Q: The target is an extensin-like C-terminal domain-containing protein from Alphaproteobacteria: MLVLLLVSGVLYLGWDRFRAFEAEHPEYFPWTPLSLGDPVGAFTDDKLAALADDAPHCRSLLAKARTGDRPAPPRRLSEPACGYEDGIEIGSAEGTRLAYGRLVTSCPVAAALALWERETLQPAAQKHFGERVVAIDHFGSFSCRRLYGRDEGPFSEHATADAVDIAGFRMESGATIPIVRDWPGDGREARFLREVRDGACDLFRTVLSPDYNEAHADHFHFDMAAGRPAGWSMCR

The starting nanobody, numbered sequentially, is: QLQLVESGGGLVQAGGSMRLSCAASGTVDVNAMGWHRQAPGKQRELVAKIVLGYTVYDDSVKGRFTISRDNTKNTVYLQMNSLKVEDTAVYYCAARPPGGPGFDYWGQGTQVTVSS

A model of the two together, with the target as the first chain:
Amino acid sequence: MLVLLLVSGVLYLGWDRFRAFEAEHPEYFPWTPLSLGDPVGAFTDDKLAALADDAPHCRSLLAKARTGDRPAPPRRLSEPACGYEDGIEIGSAEGTRLAYGRLVTSCPVAAALALWERETLQPAAQKHFGERVVAIDHFGSFSCRRLYGRDEGPFSEHATADAVDIAGFRMESGATIPIVRDWPGDGREARFLREVRDGACDLFRTVLSPDYNEAHADHFHFDMAAGRPAGWSMCR
Amino acid sequence: QLQLVESGGGLVQAGGSMRLSCAASGTVDVNAMGWHRQAPGKQRELVAKIVLGYTVYDDSVKGRFTISRDNTKNTVYLQMNSLKVEDTAVYYCAARPPGGPGFDYWGQGTQVTVSS
């Protein structure tokens, strides 16, 4: 009787301490619910990719994060590989968002961008320049094209708005940091751009940069690589 | 659908100048426009491009060629100064739509011949 009560008490306290640690560090575990307020962890990219299967949940995360994003009308084309039903219009300079102008993405991309802005982009801007980013220059998301504009082969992740091309940053001071100009070399702007690229690799399944090839010399490509296995990623 | 129409090529003496124009028409927005060239027996190569108002030049033409864009006319220009015989090629206008790095749209090309 006494030994069973002591063992049960130790097991309860151990469980209680584990639950407290889990609540303090939800990003360490694959089974905890995603929150856009949590730090980025080893399973964050998998949790973001899984949002493709639960559009209402994904939209609720954006609402809780107060991004100002809105549902976009469906986009339906005759090509079955192209289009989307549950697109997100990014809230340009509303809520927590930076100024994107007009941008519609998949919800997983929208959620990943929200985390990227908070966890990577703004900290890197503060570290390297002592100021905030206020706007993103981009080449958009949706485009019904095969990879590299080919006539045959797989469609781009852009075909379902599951990708976004980032072209540059506008700083609070009015300074600009376009990837095409500032990626070369090892100056302050180049180091900022590499830090920003590297942080995206923790959130997006595919991150392509000017290091990948000459065709990407003027932008970053971020996508969620729909249909790829959990744990798979590419960062170049 | 996008169509690119080049103009301005021809024959010029070395050390001379020439200006190429490329007018884009159609309903497709583009995120980059530029010029490529193909000399006899060589592969097509980038000469200059303009992205977000920023210009990129091949090393062989820096300081001699200037690309510019008139957004109101959706037209891109290539000002070629201090021309060399090595600049002889067919010059192609090219445009890149959103959603990937490939140039999908090409003009018919215009011959530039630099005589010594």

A: All structures and outcomes here are computed predictions, not laboratory measurements.

Q: What do G99Y and G102D do in the binder's CDR3?

A: Both glycines hydrogen-bond through their backbones to target Arg145. Replacing them is predicted to weaken binding. Tyr99 lies along target Phe139 to Ser143, Asp102 meets target Tyr148, and binder Pro98 loses its bond to target Ser143. The new contacts probably fail to repay the lost hydrogen bonds.

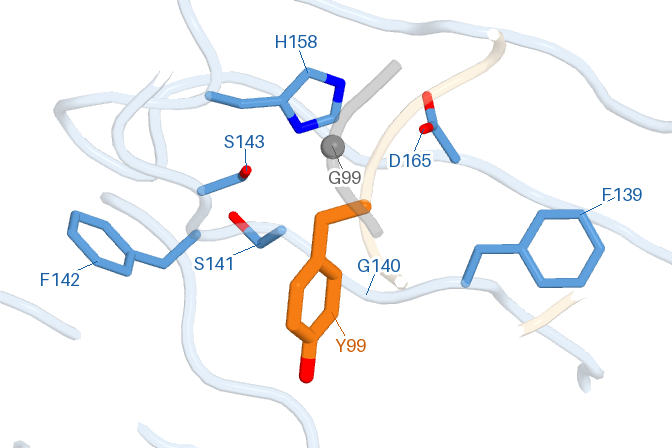
G99Y is shown with the old residue gray, the new orange, and target Phe139 to Ser143, His158 and Asp165 blue. These views use one predicted model apiece and draw its polar contacts as dashes; the description keeps to bonds found in a majority of the models.

Q: What about D58Y, G99Q and G102D on the starting design?

A: Binder Asp58 has no stable partner, while the glycines hold target Arg145. This design is predicted to bind worse. Its placement is too uncertain for contacts to explain why.

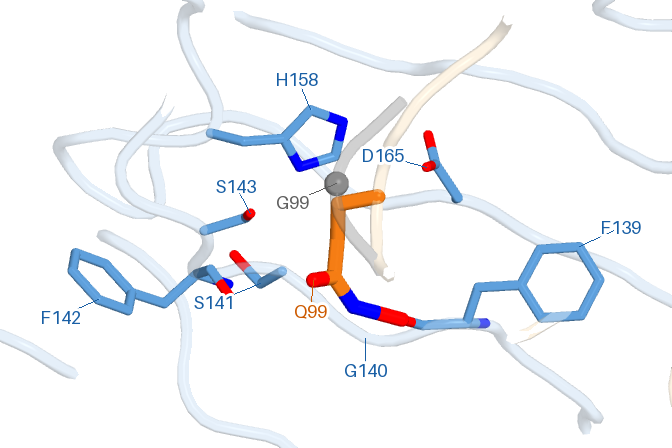
G99Q is shown with target Phe139 to Ser143.

Q: And G99Q, G100S and G102D together?

A: All three glycine backbones bond to target Arg145. Predicted affinity falls. Gln99 hydrogen-bonds to target Asp165 and the Phe139 backbone, but Ser100 only grazes Arg145 and Asp102 finds no lasting partner. A looser hold on that arginine may be responsible.

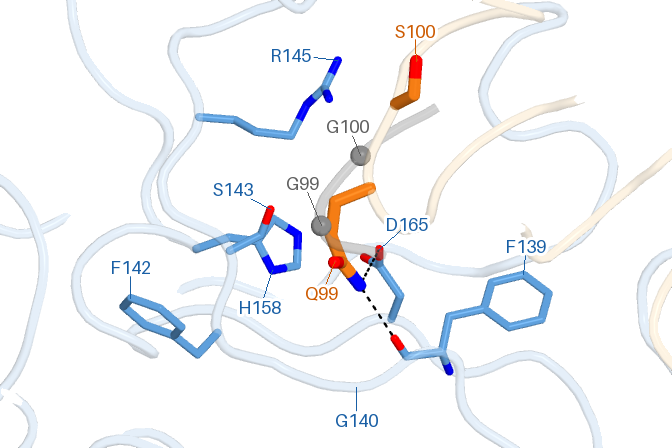
G99Q and G100S appear with target Phe139, Arg145 and Asp165.

Q: How does L52W fare in CDR2?

A: Leu52 rests against target Phe139 and Ala167. The substitution is predicted to be deleterious. Trp52 contacts target Asp137, His138 and Phe139 but leaves Ala167, suggesting that the larger ring fits poorly in this pose.

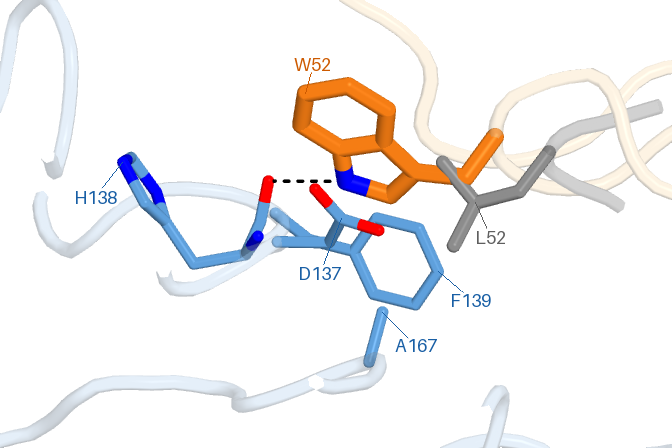
L52W is shown with target Asp137, His138, Phe139 and Ala167.

Q: What does G99Q do alone?

A: Gly99 supplies a backbone bond to target Arg145. With glutamine, predicted binding is weaker, so the starting design remains the current lead. Gln99 bonds to the target's Phe139 backbone instead, and binder Pro97 also loses Arg145. The loop seems to be drawn off its anchor.

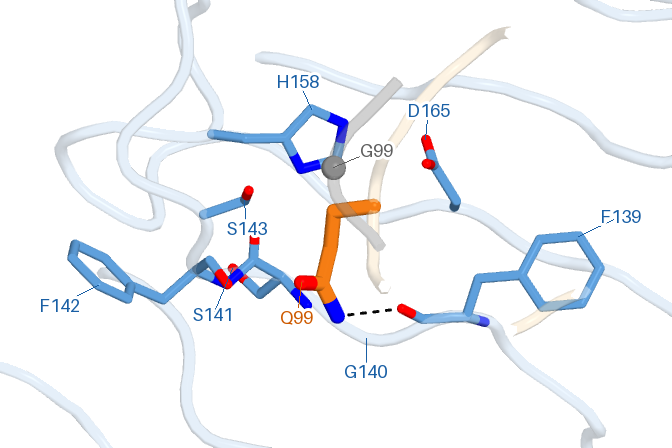
G99Q appears beside target Phe139 to Ser143.

Q: What if L52W, G100S and G102D are combined?

A: Leu52 touches target Phe139 and Ala167, and both glycines bond to target Arg145. The combination is predicted to bind better and becomes the current lead.

The pose shifts. Trp52 sits against target Phe139, Ala167 and Pro178, and Ser100 pairs backbone to backbone with Phe139. Asp102 hydrogen-bonds to target Ser143 and forms a salt bridge with Arg145, while binder Gln43 reaches target Arg150. Each substitution appeared in a design predicted to bind worse, so they probably depend on one another in this arrangement.

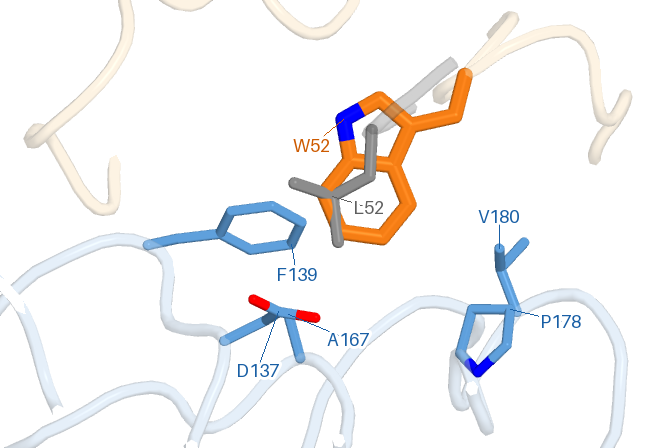
L52W is shown with target Phe139, Ala167 and Pro178.

Q: From there, what do V56M, R96N and D102E do?

A: Val56 touches target Glu214 and Ala217. Arg96 contacts target Phe139 and pairs with Asp218, while Asp102 holds target Ser143 and Arg145. Predicted affinity falls sharply, and no reliable pose emerges. Disrupted salt bridges are plausible, but no single substitution can be blamed.

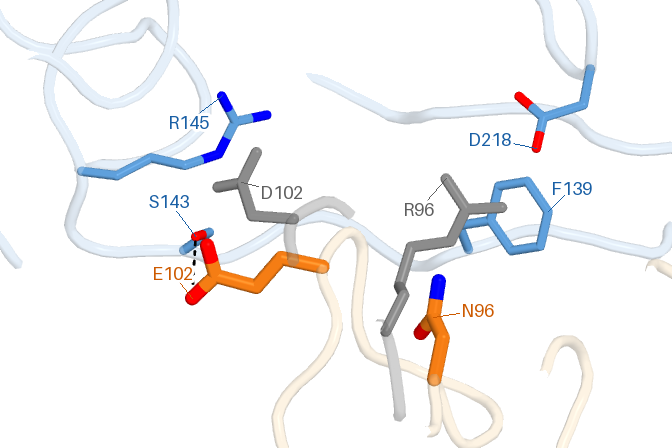
D102E and R96N appear with target Phe139, Ser143, Arg145 and Asp218.

Q: And N31L, Y54R and V56I?

A: Asn31 meets target Phe139, Tyr54 lies against target Val180 and Arg181, and Val56 touches target Glu214 and Ala217. This design is predicted to bind far worse. Arg54 might repel Arg181, although the modelled complex is too uncertain to tell.

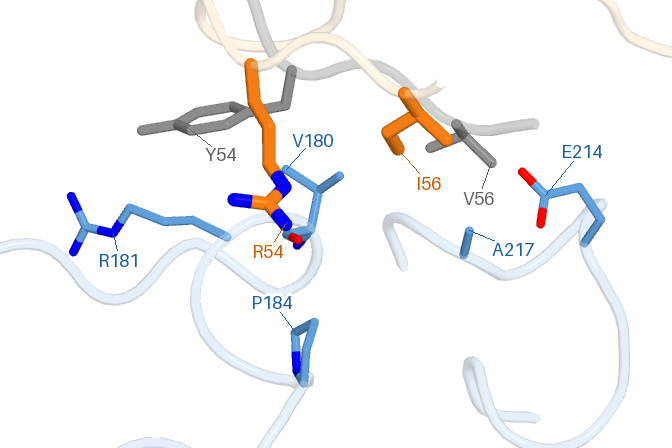
Y54R and V56I appear with target Val180, Arg181, Glu214 and Ala217.

Q: What does G99Q do in the current lead?

A: Here Gly99 only brushes target Phe139 and Gly140. Predicted affinity rises, and the substitution is carried forward. Gln99 settles against target His138. Position 99 no longer has an Arg145 bond to lose, which probably explains why the same substitution now helps.

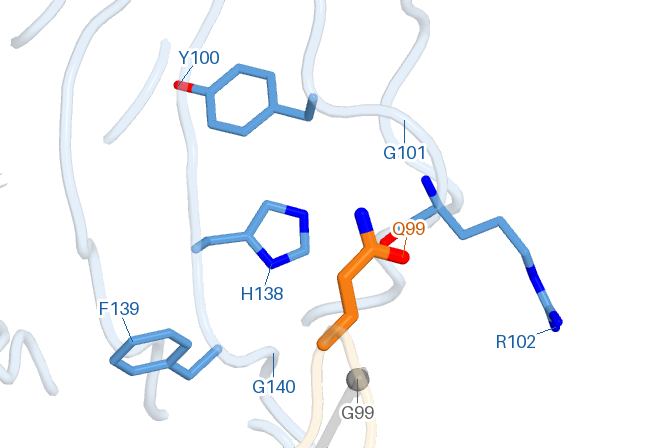
G99Q is shown with target Tyr100, His138, Phe139 and Gly140.

Q: What about K49R with T55P?

A: Lys49 forms a salt bridge with target Asp218 and bonds to the Ala215 backbone, while Thr55 has no consistent target contact. The pair is predicted to strengthen binding and joins the current lead. Arg49 keeps both interactions and adds a bond to the target's Glu214 backbone, and binder Val51 gains target Val180. Arginine's extra hydrogen-bond donors may help, or proline may stiffen CDR2, but their effects are not separated.

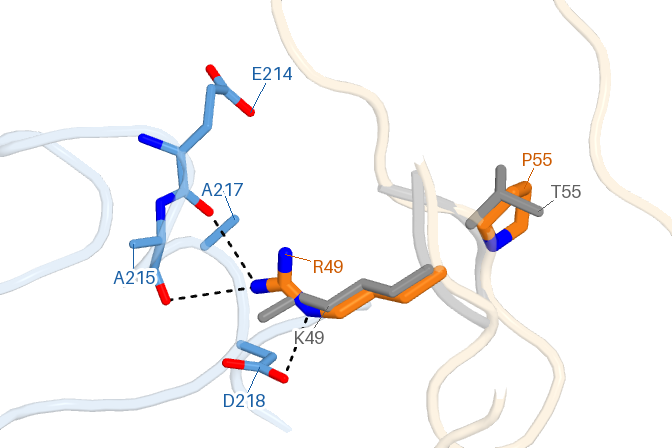
K49R and T55P appear with target Glu214, Ala215, Ala217 and Asp218.

Q: How does D58Y fare alone?

A: Asp58 just skims target Glu214. The substitution is predicted to be neutral and is not kept. Tyr58 makes fuller contact with Glu214, apparently to little effect.

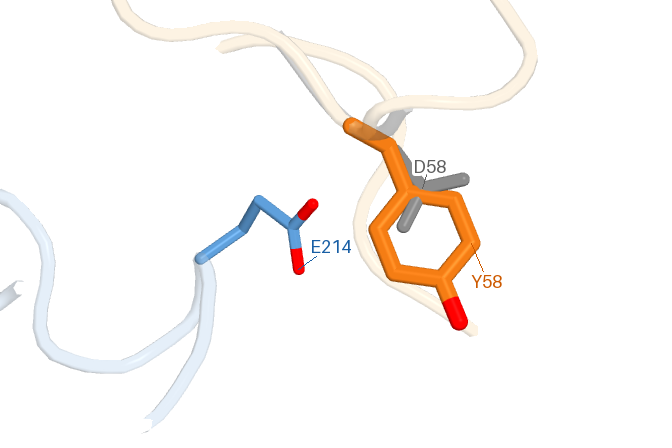
D58Y is shown with target Glu214.

Q: And P98K?

A: Pro98 has no lasting target contact in this pose. Predicted binding is about the same, so proline stays. Lys98 finds no partner either, which may explain the tolerance.

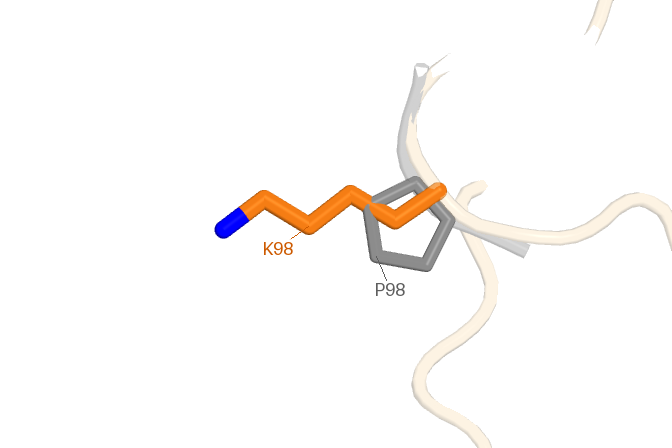
P98K is shown with no target residue near enough to draw.

Q: What happens with R49K, W52Y and F103W?

A: Arg49 holds target Glu214, Ala215 and Asp218, and Trp52 covers target Asp137, Phe139, Ala167 and Pro178. Binder Phe103 has no stable target partner. Predicted binding is much weaker. Lys49 keeps only the salt bridge, Tyr52 retains only Phe139 and Pro178, and Trp103 adds no contact. Lost hydrogen bonds and a smaller ring may both contribute.

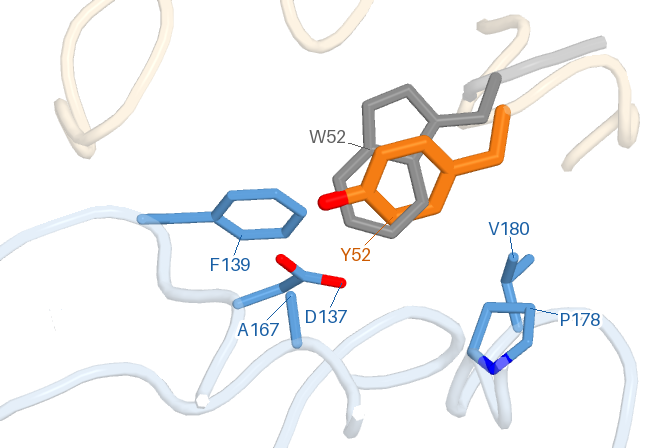
W52Y appears with target Asp137, Phe139, Ala167 and Pro178.

Q: What about R49K with Q99P?

A: Arg49 has those same partners, while Gln99 touches target His138 and, in the current lead, bonds to the backbone of target Tyr100. The pair is predicted to be strongly deleterious. Lys49 loses the Glu214 bond, and Pro99 only grazes target His138 to Gly140. Proline cannot donate a hydrogen bond and may distort the loop, though either substitution could drive the loss.

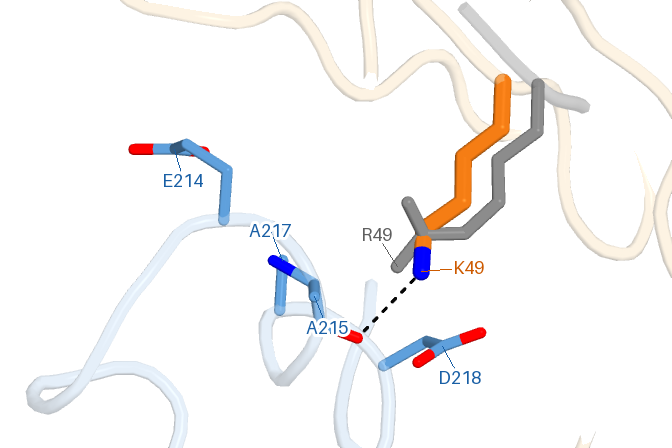
R49K is shown with target Glu214, Ala215, Ala217 and Asp218.

Q: What does S100L do?

A: Binder Ser100 shares a backbone hydrogen bond with target Phe139. Leucine is predicted to weaken binding, so serine stays. The bond survives, leaving the result unexplained by the contacts.

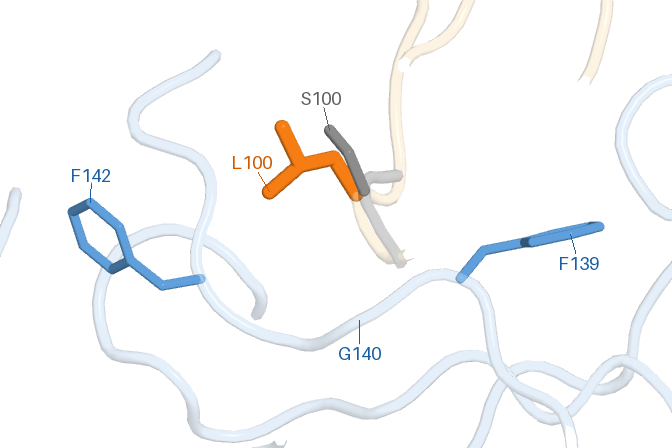
S100L appears with target Phe139, Gly140 and Phe142.

Q: And Y57F?

A: Tyr57 makes only glancing contact with target Glu214. Predicted affinity is essentially unchanged, and the current lead stands. Phe57 is equally peripheral, suggesting that the hydroxyl contributes little.

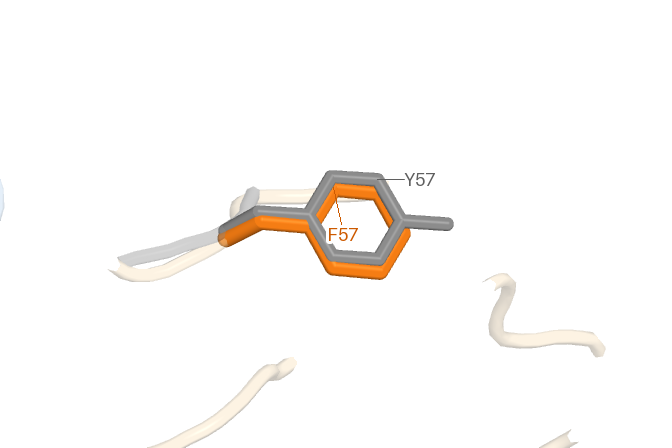
Y57F is shown with no target residue near enough to draw.

Q: Which design is best overall?

A: The one carrying K49R, L52W, T55P, G99Q, G100S and G102D, which has a confidently modelled interface and is predicted to bind far better than the start: QLQLVESGGGLVQAGGSMRLSCAASGTVDVNAMGWHRQAPGKQRELVARIVWGYPVYDDSVKGRFTISRDNTKNTVYLQMNSLKVEDTAVYYCAARPPQSPDFDYWGQGTQVTVSS

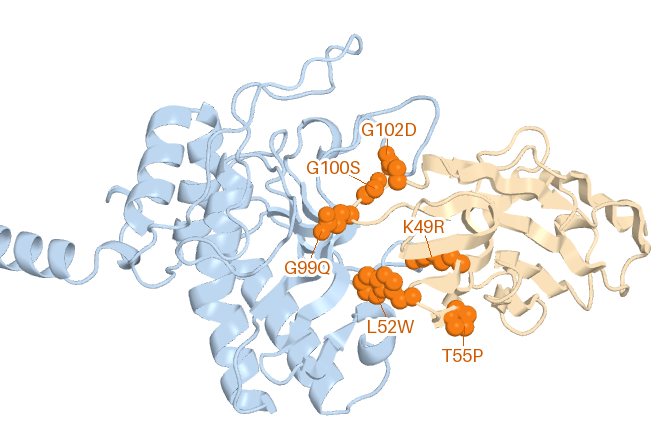
The whole complex shows the target in pale blue and the binder in pale orange, with substituted side chains as orange spheres.

Q: What does this target want from a binder?

A: The predictions favor surrounding target Phe139 with binder Asn31, Arg96 and a broad aromatic ring, Trp52, while Val51 and Tyr54 cover target Val180. They also favor complementary charges, with binder Arg49 and Arg96 at target Asp218 and binder Asp102 at target Arg145. In that pose, CDR3 suits a hydrogen-bonding glutamine at 99 and a small serine at 100.

They disfavor leucine at binder position 100, combinations that strip contacts from 49, 52 and 99, and giving up backbone bonds to target Arg145 without a replacement. The single substitutions at binder positions 57, 58 and 98 make little predicted difference, while Trp52 and Gln99 are favored only in the shifted pose.